Substitutions in a nanobody directed at a bacterial plasmid stabilization protein

The nanobody covers a mostly helical surface near the N-terminus of its target, a bacterial plasmid stabilization protein. One face of a helix presents both aliphatic and polar side chains, with a strand on one side and a loop at the helix's end. All structures and outcomes described here are computed, so every change in binding is a prediction and none is a measurement.

Target sequence: MTYQLQFTDIALANLKKYPVKDQSLILGKTEQLADQPLQKSNVKRLVDFDVSYRLRAGNYRIFFERDDTLKIIDIIDILPRDRAYQRNR

Starting nanobody sequence: QVQLQESGGGLVQSGGSLRLSCAASRNISSLSVVGWYRQAPGNQRELVASIFSFGVELYVDSVKGRFTISRDIAENTVYLQMNSLNPEDTAVYYCKGERFRGDDTYDYWGKGTQVTVSS

Backbone model:
């Protein structure tokens, strides 16, 4: 583990609504992200959003911030693919 | 290279409790996920509970409120406390550890411990 992983209350509340199998997939992907955050092909830098990064996890999108000085990944929100980009351009 | 060993299984009456242990041969904090699975005769192995390295716990609906997963880093062990047991909980219980190296996941399985709940 090279980065500390933390979740916002909104991200946790949304996660808990999803099927257990999907929660397991999502949480597993966040663990992989924290291990090697710089080498993930399923990560995309977002433009014109309040959140800088997106991680793809099956039919879900995980929005996060990364602080490379403090080695922190902050999971901001977790949304289904079809609603993930309705927040902002 | 991580070896996992389950213990604490046995025979218990309905309504009783058991505590399973999964001892790791290496520092258990190097495993990103540790989970308990179970397999009853004639069924596929199914997830029961998982604990993630950041402390998040996940339970299947059939065990919520009755089972608790926990980790003791100093003892290199993950536990499953099973309360209010019923005969449908009868199965071989397996410990599974997952370690990540980039995009690769390495899985480690214990040999299993039998849990039998009598009516």
């Amino acid at each position: 583990m090279t980065y500390q992983l933390q979740f916002t209350d909104i991200a946790l509340a949304n996660l808990k609504k999803y099927p257990v199998k999907d929660q397991s997939l999502i949480l597993g992907k966040t663990e992989q992200l924290a291990d090697q955050p710089l080498q993930k092909s399923n990560v995309k830098r977002l433009v014109d959003f309040d959140v800088s990064y997106r991680l793809r996890a099956g039919n879900y999108r995980i929005f996060f911030e990364r602080d490379d000085t403090l080695k922190i990944i902050d999971i901001i929100d977790i949304l289904p693919r079809d609603r993930a980009y309705q927040r902002n351009r | 290279q991580v070896q996992l060993q389950e213990s604490g299984g046995g025979l218990v009456q309905s309504g009783g409790s058991l505590r399973l242990s999964c001892a790791a041969s290496r520092n258990i904090s190097s495993l990103s996920v540790v989970g308990w699975y179970r397999q009853a005769p004639g069924n596929q192995r199914e997830l029961v509970a998982s604990i993630f390295s950041f402390g998040v716990e996940l339970y299947v609906d059939s065990v919520k409120g009755r089972f608790t997963i926990s980790r003791d880093i100093a003892e290199n062990t993950v536990y499953l406390q099973m309360n209010s047991l019923n005969p449908e909980d009868t199965a071989v219980y397996y410990c599974k550890g997952e370690r990540f190296r980039g995009d690769d996941t390495y899985d480690y399985w214990g040999k299993g411990t039998q849990v039998t709940v009598s009516s």

Residues are numbered sequentially along each chain, without an antibody numbering scheme. In the starting model, the binder's CDR2 lies along the helix: Phe52, Phe54, Val56 and Leu58 together cover target residues Leu5, Val20, Gln23, Ser24, Leu27, Glu31 and Ala34, while Ser53 hydrogen-bonds to Glu31. Ser32 of CDR1 also touches Glu31. In CDR3, Phe100 rests on the helix, Gly102 makes backbone hydrogen bonds to the target's Asp35 and Lys40, Asp103 forms a salt bridge with Lys40, and Thr105 hydrogen-bonds to the target's Gln32. Each variant is a single binder substitution in the working design, meaning the best design up to that point, and is compared with it.

On the computed evidence, F100N makes little difference to binding. Phe100 in CDR3 lies against the target's Gly28, Glu31 and Gln32, whereas the smaller, polar asparagine finds no lasting partner. Elsewhere, the binder's Val56 reaches target Leu12, while Phe52 and Ser53 lose their contacts with Glu31. These shifts do not readily explain an unchanged outcome. The starting sequence remains the working design.

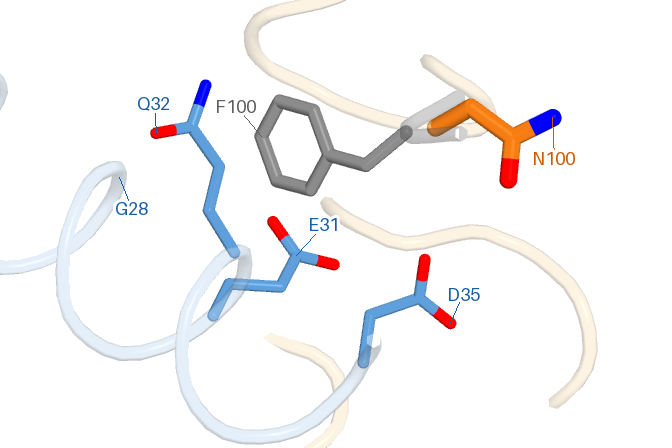
F100N beside target residues Gly28, Glu31, Gln32 and Asp35, with the old side chain in gray, the new one in orange and the target's residues in blue. Throughout, dashed lines are the polar contacts of just the one model drawn; the text counts only contacts that most of the models share.

In silico, F54W should lower affinity for the target sharply. Phe54 in CDR2 sits between Leu5 on the target's strand and Glu31 and Ala34 on its helix. With tryptophan, the model cannot place the binder reliably, so there are no new contacts to interpret. The larger indole may not fit between strand and helix. Phe54 is retained.

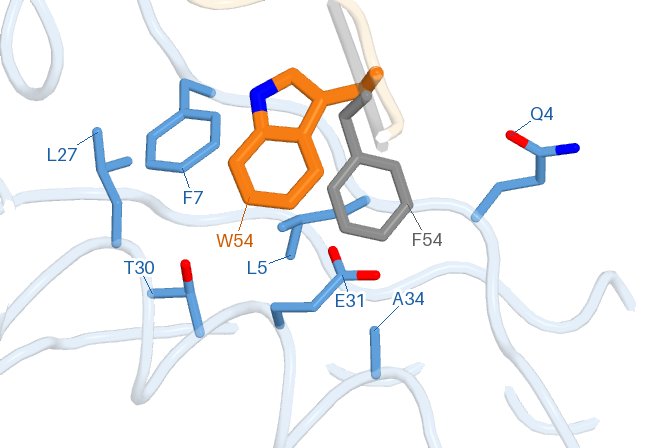
F54W with target residues Gln4, Leu5, Phe7, Leu27, Thr30, Glu31 and Ala34.

The S32K change is predicted to hurt binding. Ser32 in CDR1 touches the target's Glu31, and although lysine could in principle pair with that carboxylate, the variant yields no dependable binding geometry. Several binder residues already surround Glu31, which may leave little room for a long side chain. The substitution is dropped.

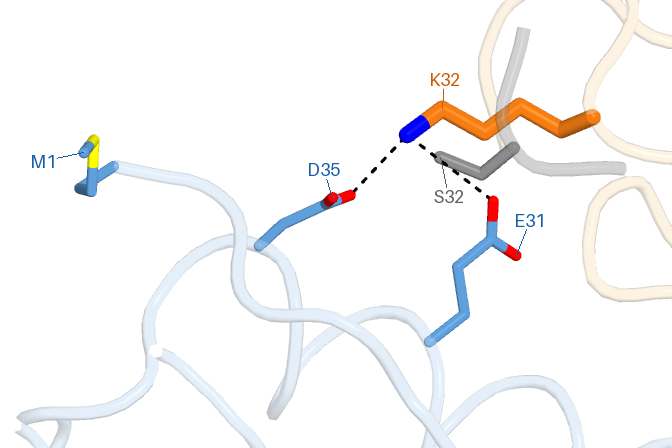
S32K with target residues Met1, Glu31 and Asp35.

With F54L in place, the binder is expected to hold the target more loosely. Leucine keeps the hydrophobic character of the CDR2 ring that meets target Leu5, Glu31 and Ala34, yet the position of the binder becomes uncertain. Hydrophobicity alone appears insufficient here, and a shorter, branched side chain may have the wrong shape. The working design is unchanged.

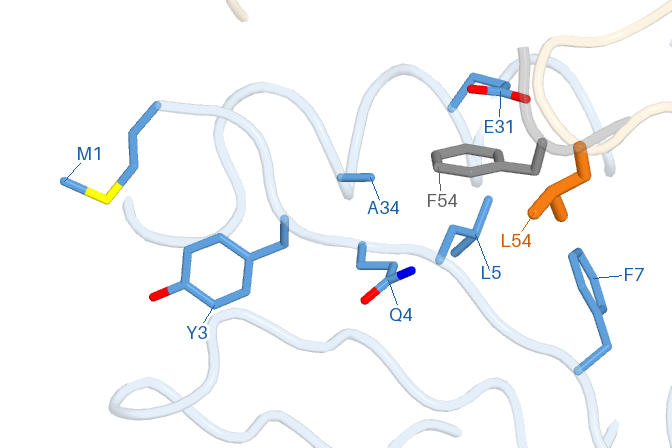
F54L with target residues Met1, Tyr3, Gln4, Leu5, Phe7, Glu31 and Ala34.

When L58W is applied, the modelled association with the target weakens greatly. Leu58 in CDR2 covers the target's Val20, Gln23 and Ser24, at the beginning of the helix. No trustworthy complex emerges with tryptophan, possibly because its broad, rigid ring cannot settle where leucine does. Leu58 stays.

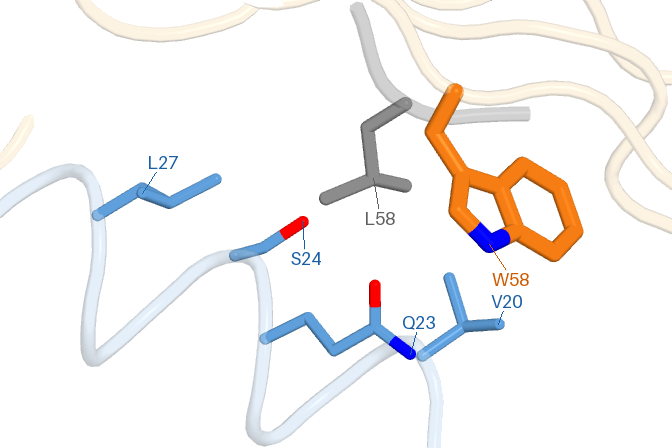
L58W with target residues Val20, Gln23, Ser24 and Leu27.

By the model's account, G102T is a large loss for binding. Gly102 in CDR3 hydrogen-bonds through its backbone to the target's Asp35 and Lys40, and the threonine variant has no well-defined placement. Glycine permits close approach and backbone angles that β-branched residues disfavor, and this loop may depend on either property. Glycine is kept.

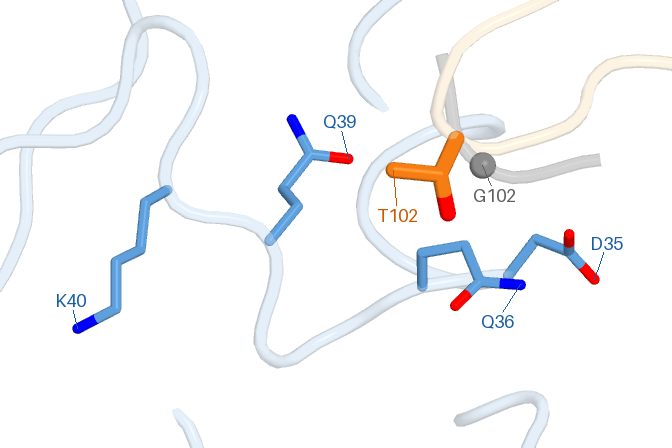
G102T with target residues Asp35, Gln36, Gln39 and Lys40.

Computationally, S53F should reduce affinity severely. Ser53 in CDR2 engages the target's Glu31 through both its backbone and its hydroxyl. Phenylalanine cannot supply the side-chain hydrogen bond and puts a bulky nonpolar group beside a charged one, which may be why the complex can no longer be modelled with confidence. The variant is set aside.

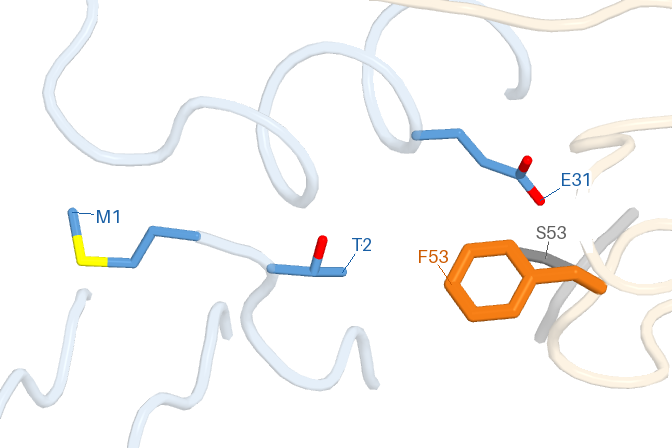
S53F with target residues Met1, Thr2 and Glu31.

The F52I change is predicted to hurt binding badly. The ring of Phe52 in CDR2 spans the target's Leu27 and Glu31, one helical turn apart. With isoleucine, the binder's orientation is unresolved. A plausible reading is that this stretch of helix suits a flat, extended surface that a β-branched aliphatic residue cannot offer. The substitution is not carried forward.

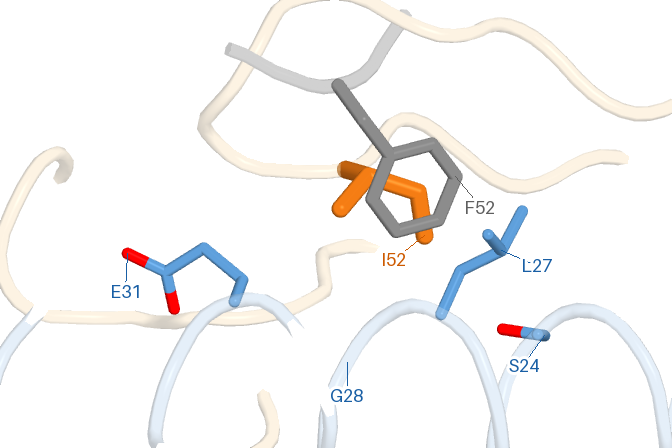
F52I with target residues Ser24, Leu27, Gly28 and Glu31.

Carrying S53G, the binder is expected to bind less tightly. Glycine retains a backbone able to hydrogen-bond to the target's Glu31 but lacks the hydroxyl, and the model does not settle on a reliable complex. Since both a larger and a smaller replacement fare poorly, the serine hydroxyl probably matters in itself, although glycine may also loosen CDR2. Ser53 remains.

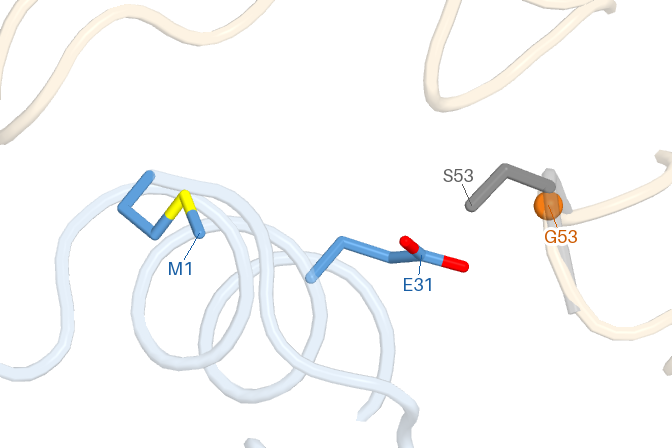
S53G with target residues Met1 and Glu31.

When V56I is introduced, the predicted hold on the target strengthens. Val56 in CDR2 touches the target's Leu27; isoleucine preserves that contact and also reaches Phe7 on the strand. The extra carbon probably fills more of the hydrophobic space between strand and helix, while keeping valine's β-branched shape. The V56I variant becomes the working design.

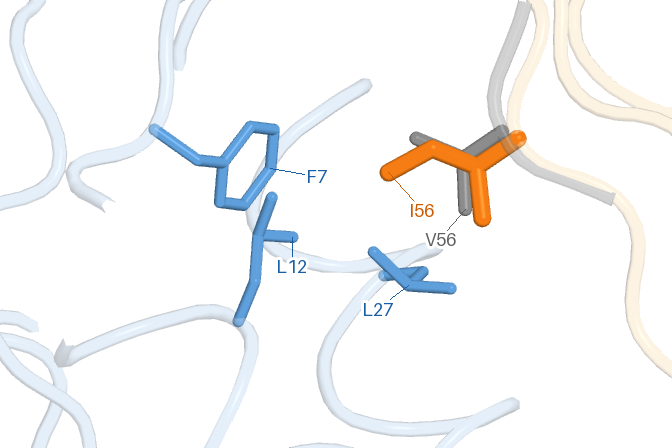
V56I with target residues Phe7, Leu12 and Leu27.

Judged from the calculation, F100N on the Ile56 background is a major loss for binding. Phe100 again gives up its seat on the target's Gly28, Glu31 and Gln32, and this time no credible complex results. The same substitution was roughly neutral in the starting sequence, and the contacts do not explain the difference. Tolerance in one background evidently need not transfer to a close relative. Phe100 is kept.

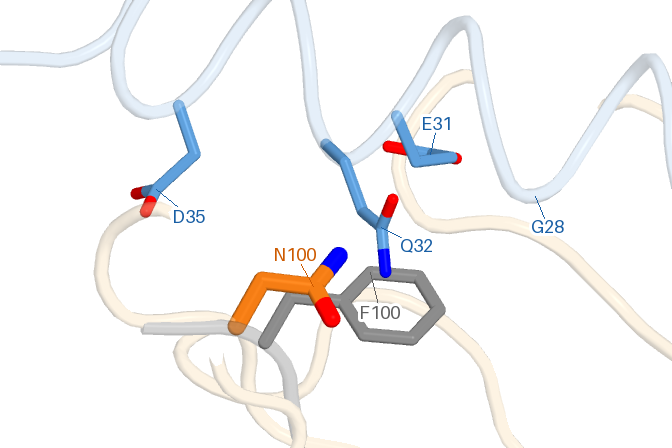
F100N in the Ile56 background, with target residues Gly28, Glu31, Gln32 and Asp35.

In silico, F100G should lower affinity steeply. Glycine removes the side chain that covers target Gly28, Glu31 and Gln32, and leaves the binding mode undetermined. Lost surface and a more flexible CDR3 could both contribute, though the earlier tolerance of asparagine cautions against calling the ring indispensable in every background. The working design stands.

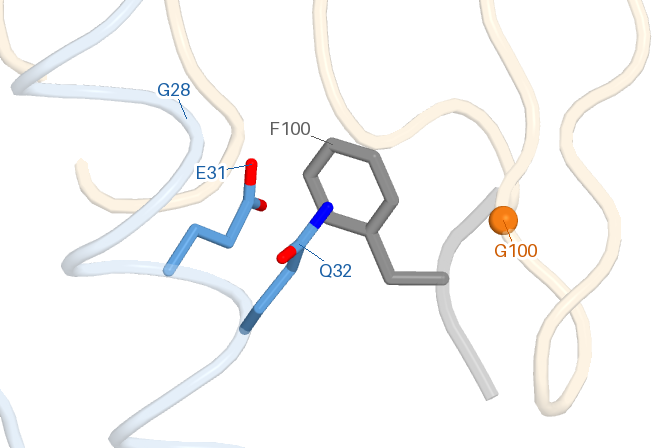
F100G with target residues Gly28, Glu31 and Gln32.

The L58S change is computed to be very damaging to binding. In the working design, Leu58 lies against the target's Gln23 and Ser24; with serine, the binder cannot be positioned with any assurance. Although these partners are polar, a small polar residue does not replace leucine. Together with the tryptophan result, this suggests a preference for a medium-sized aliphatic side chain. Leucine is retained.

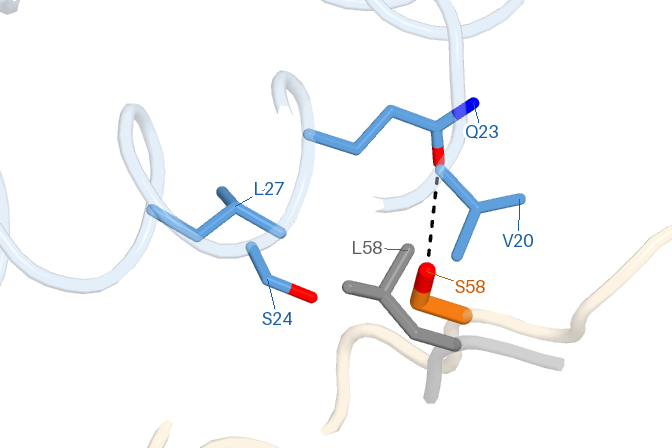
L58S with target residues Val20, Gln23, Ser24 and Leu27.

Once S32A is made, the binder is predicted to bind more weakly. Alanine touches the target's Glu31 just as serine does, so the contacts do not account for the decline. With lysine also unfavorable, this CDR1 position may prefer a side chain that is both small and polar. Ser32 stays.

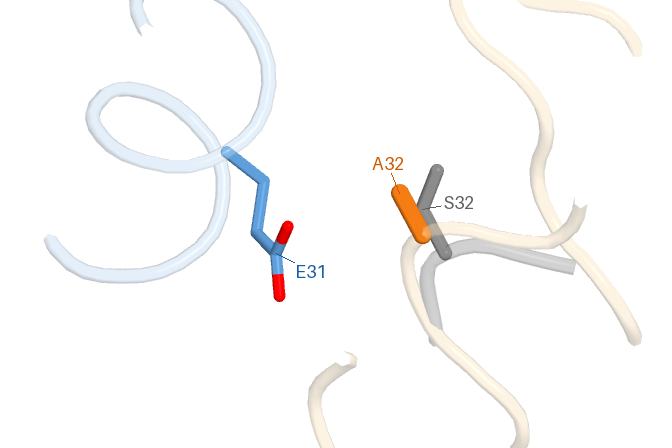
S32A with target residue Glu31.

As modelled, F52G is a loss for binding. It strips away the CDR2 ring that lies across target Leu27 and Glu31, and no convincing arrangement of the two chains remains. This agrees with a need for broad coverage of the helix, although nothing in the contacts shows why glycine costs less than isoleucine did in the starting sequence. The variant is discarded.

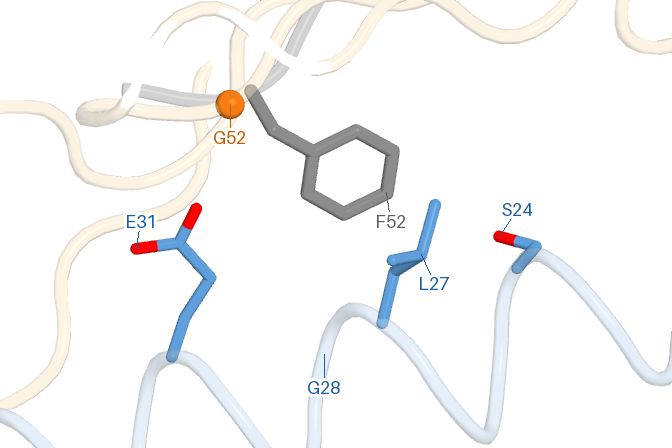
F52G with target residues Ser24, Leu27, Gly28 and Glu31.

In silico, F54M should raise affinity for the target. In the working design, Phe54 touches the target's Leu5, Phe7, Leu27 and Glu31, while methionine keeps only Phe7 and Glu31, so broader contact is not the explanation. An unbranched, flexible side chain may fit beside Ile56 with less strain. That would be consistent with the poor showing of bulky tryptophan and branched leucine, though both were tested alongside Val56. F54M joins V56I in the working design.

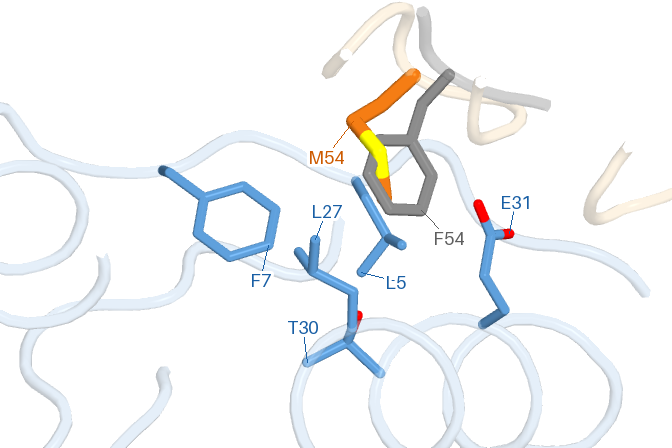
F54M with target residues Leu5, Phe7, Leu27, Thr30 and Glu31.

The F100R change is predicted to impair binding heavily. Phe100 here contacts the target's Glu31 and Gln32, whereas arginine lies against Gly28 and Gln32 and forms no salt bridge with the nearby Glu31 or Asp35. CDR3 also rearranges its hydrogen bonds: the Gly102 backbone and Asp103 both gain bonds to target Gln32, and Gly102 loses its bond to Lys40. The new polar contacts apparently fail to make up for these losses, and the charge may be poorly accommodated. Phe100 is retained.

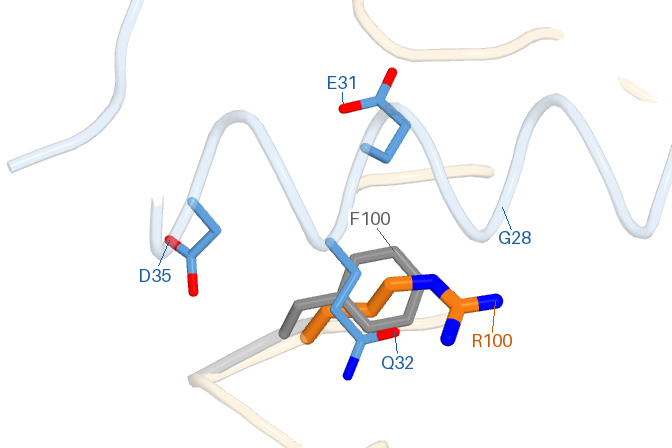
F100R with target residues Gly28, Glu31, Gln32 and Asp35.

With F52W incorporated, the binder is expected to bind the target more tightly. Tryptophan keeps the contacts of Phe52 with target Leu27 and Glu31 and extends to Ser24 and Gly28. The binder's Phe100 also regains Gly28, while the backbone bond from Gly102 to target Lys40 is lost. Because Gly28 has no side chain, it probably leaves a flat patch of helix on which a larger ring can lie, in keeping with the weaker isoleucine and glycine variants. F52W enters the working design.

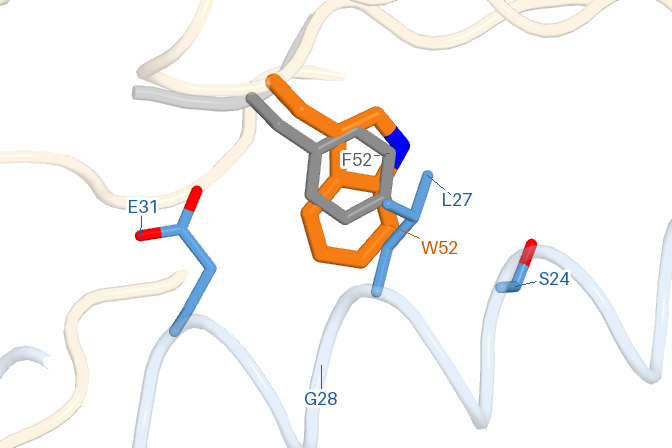
F52W with target residues Ser24, Leu27, Gly28 and Glu31.

The best design overall combines F52W, F54M and V56I, all in CDR2. It is predicted to bind far better than the starting nanobody, although confidence in its modelled interface is only moderate. In this model, Ile56 also touches target Leu12, Leu58 reaches Leu27, and the backbone of the binder's Glu57 hydrogen-bonds to target Lys16.

Final nanobody sequence: QVQLQESGGGLVQSGGSLRLSCAASRNISSLSVVGWYRQAPGNQRELVASIWSMGIELYVDSVKGRFTISRDIAENTVYLQMNSLNPEDTAVYYCKGERFRGDDTYDYWGKGTQVTVSS

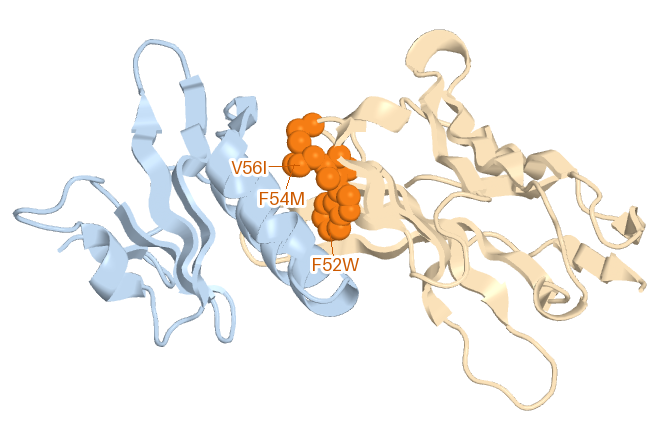
The whole final complex, with the target in pale blue, the binder in pale orange and the side chains that differ from the start as orange spheres.

For this target, the predictions favor a closely fitted, largely hydrophobic CDR2. They prefer a broad aromatic at binder position 52 over target Ser24, Leu27, Gly28 and Glu31, a flexible methionine at 54 beside Phe7, isoleucine at 56 against Phe7, Leu12 and Leu27, and leucine at 58 near the start of the helix. Around the target's Glu31, they favor serines at binder positions 32 and 53, the latter supplying hydrogen bonds. In CDR3, they support phenylalanine at 100 and glycine at 102, whose backbone bonds to target Asp35.

The predictions argue against added bulk at binder positions 53, 54, 58 and 102, smaller side chains at 52 and 58, leucine at 54, and removal of either serine hydroxyl. They also disfavor glycine at 100 and, once Ile56 is present, asparagine there. Although Glu31 and Asp35 make this part of the target acidic, neither lysine at binder position 32 nor arginine at 100 is predicted to help.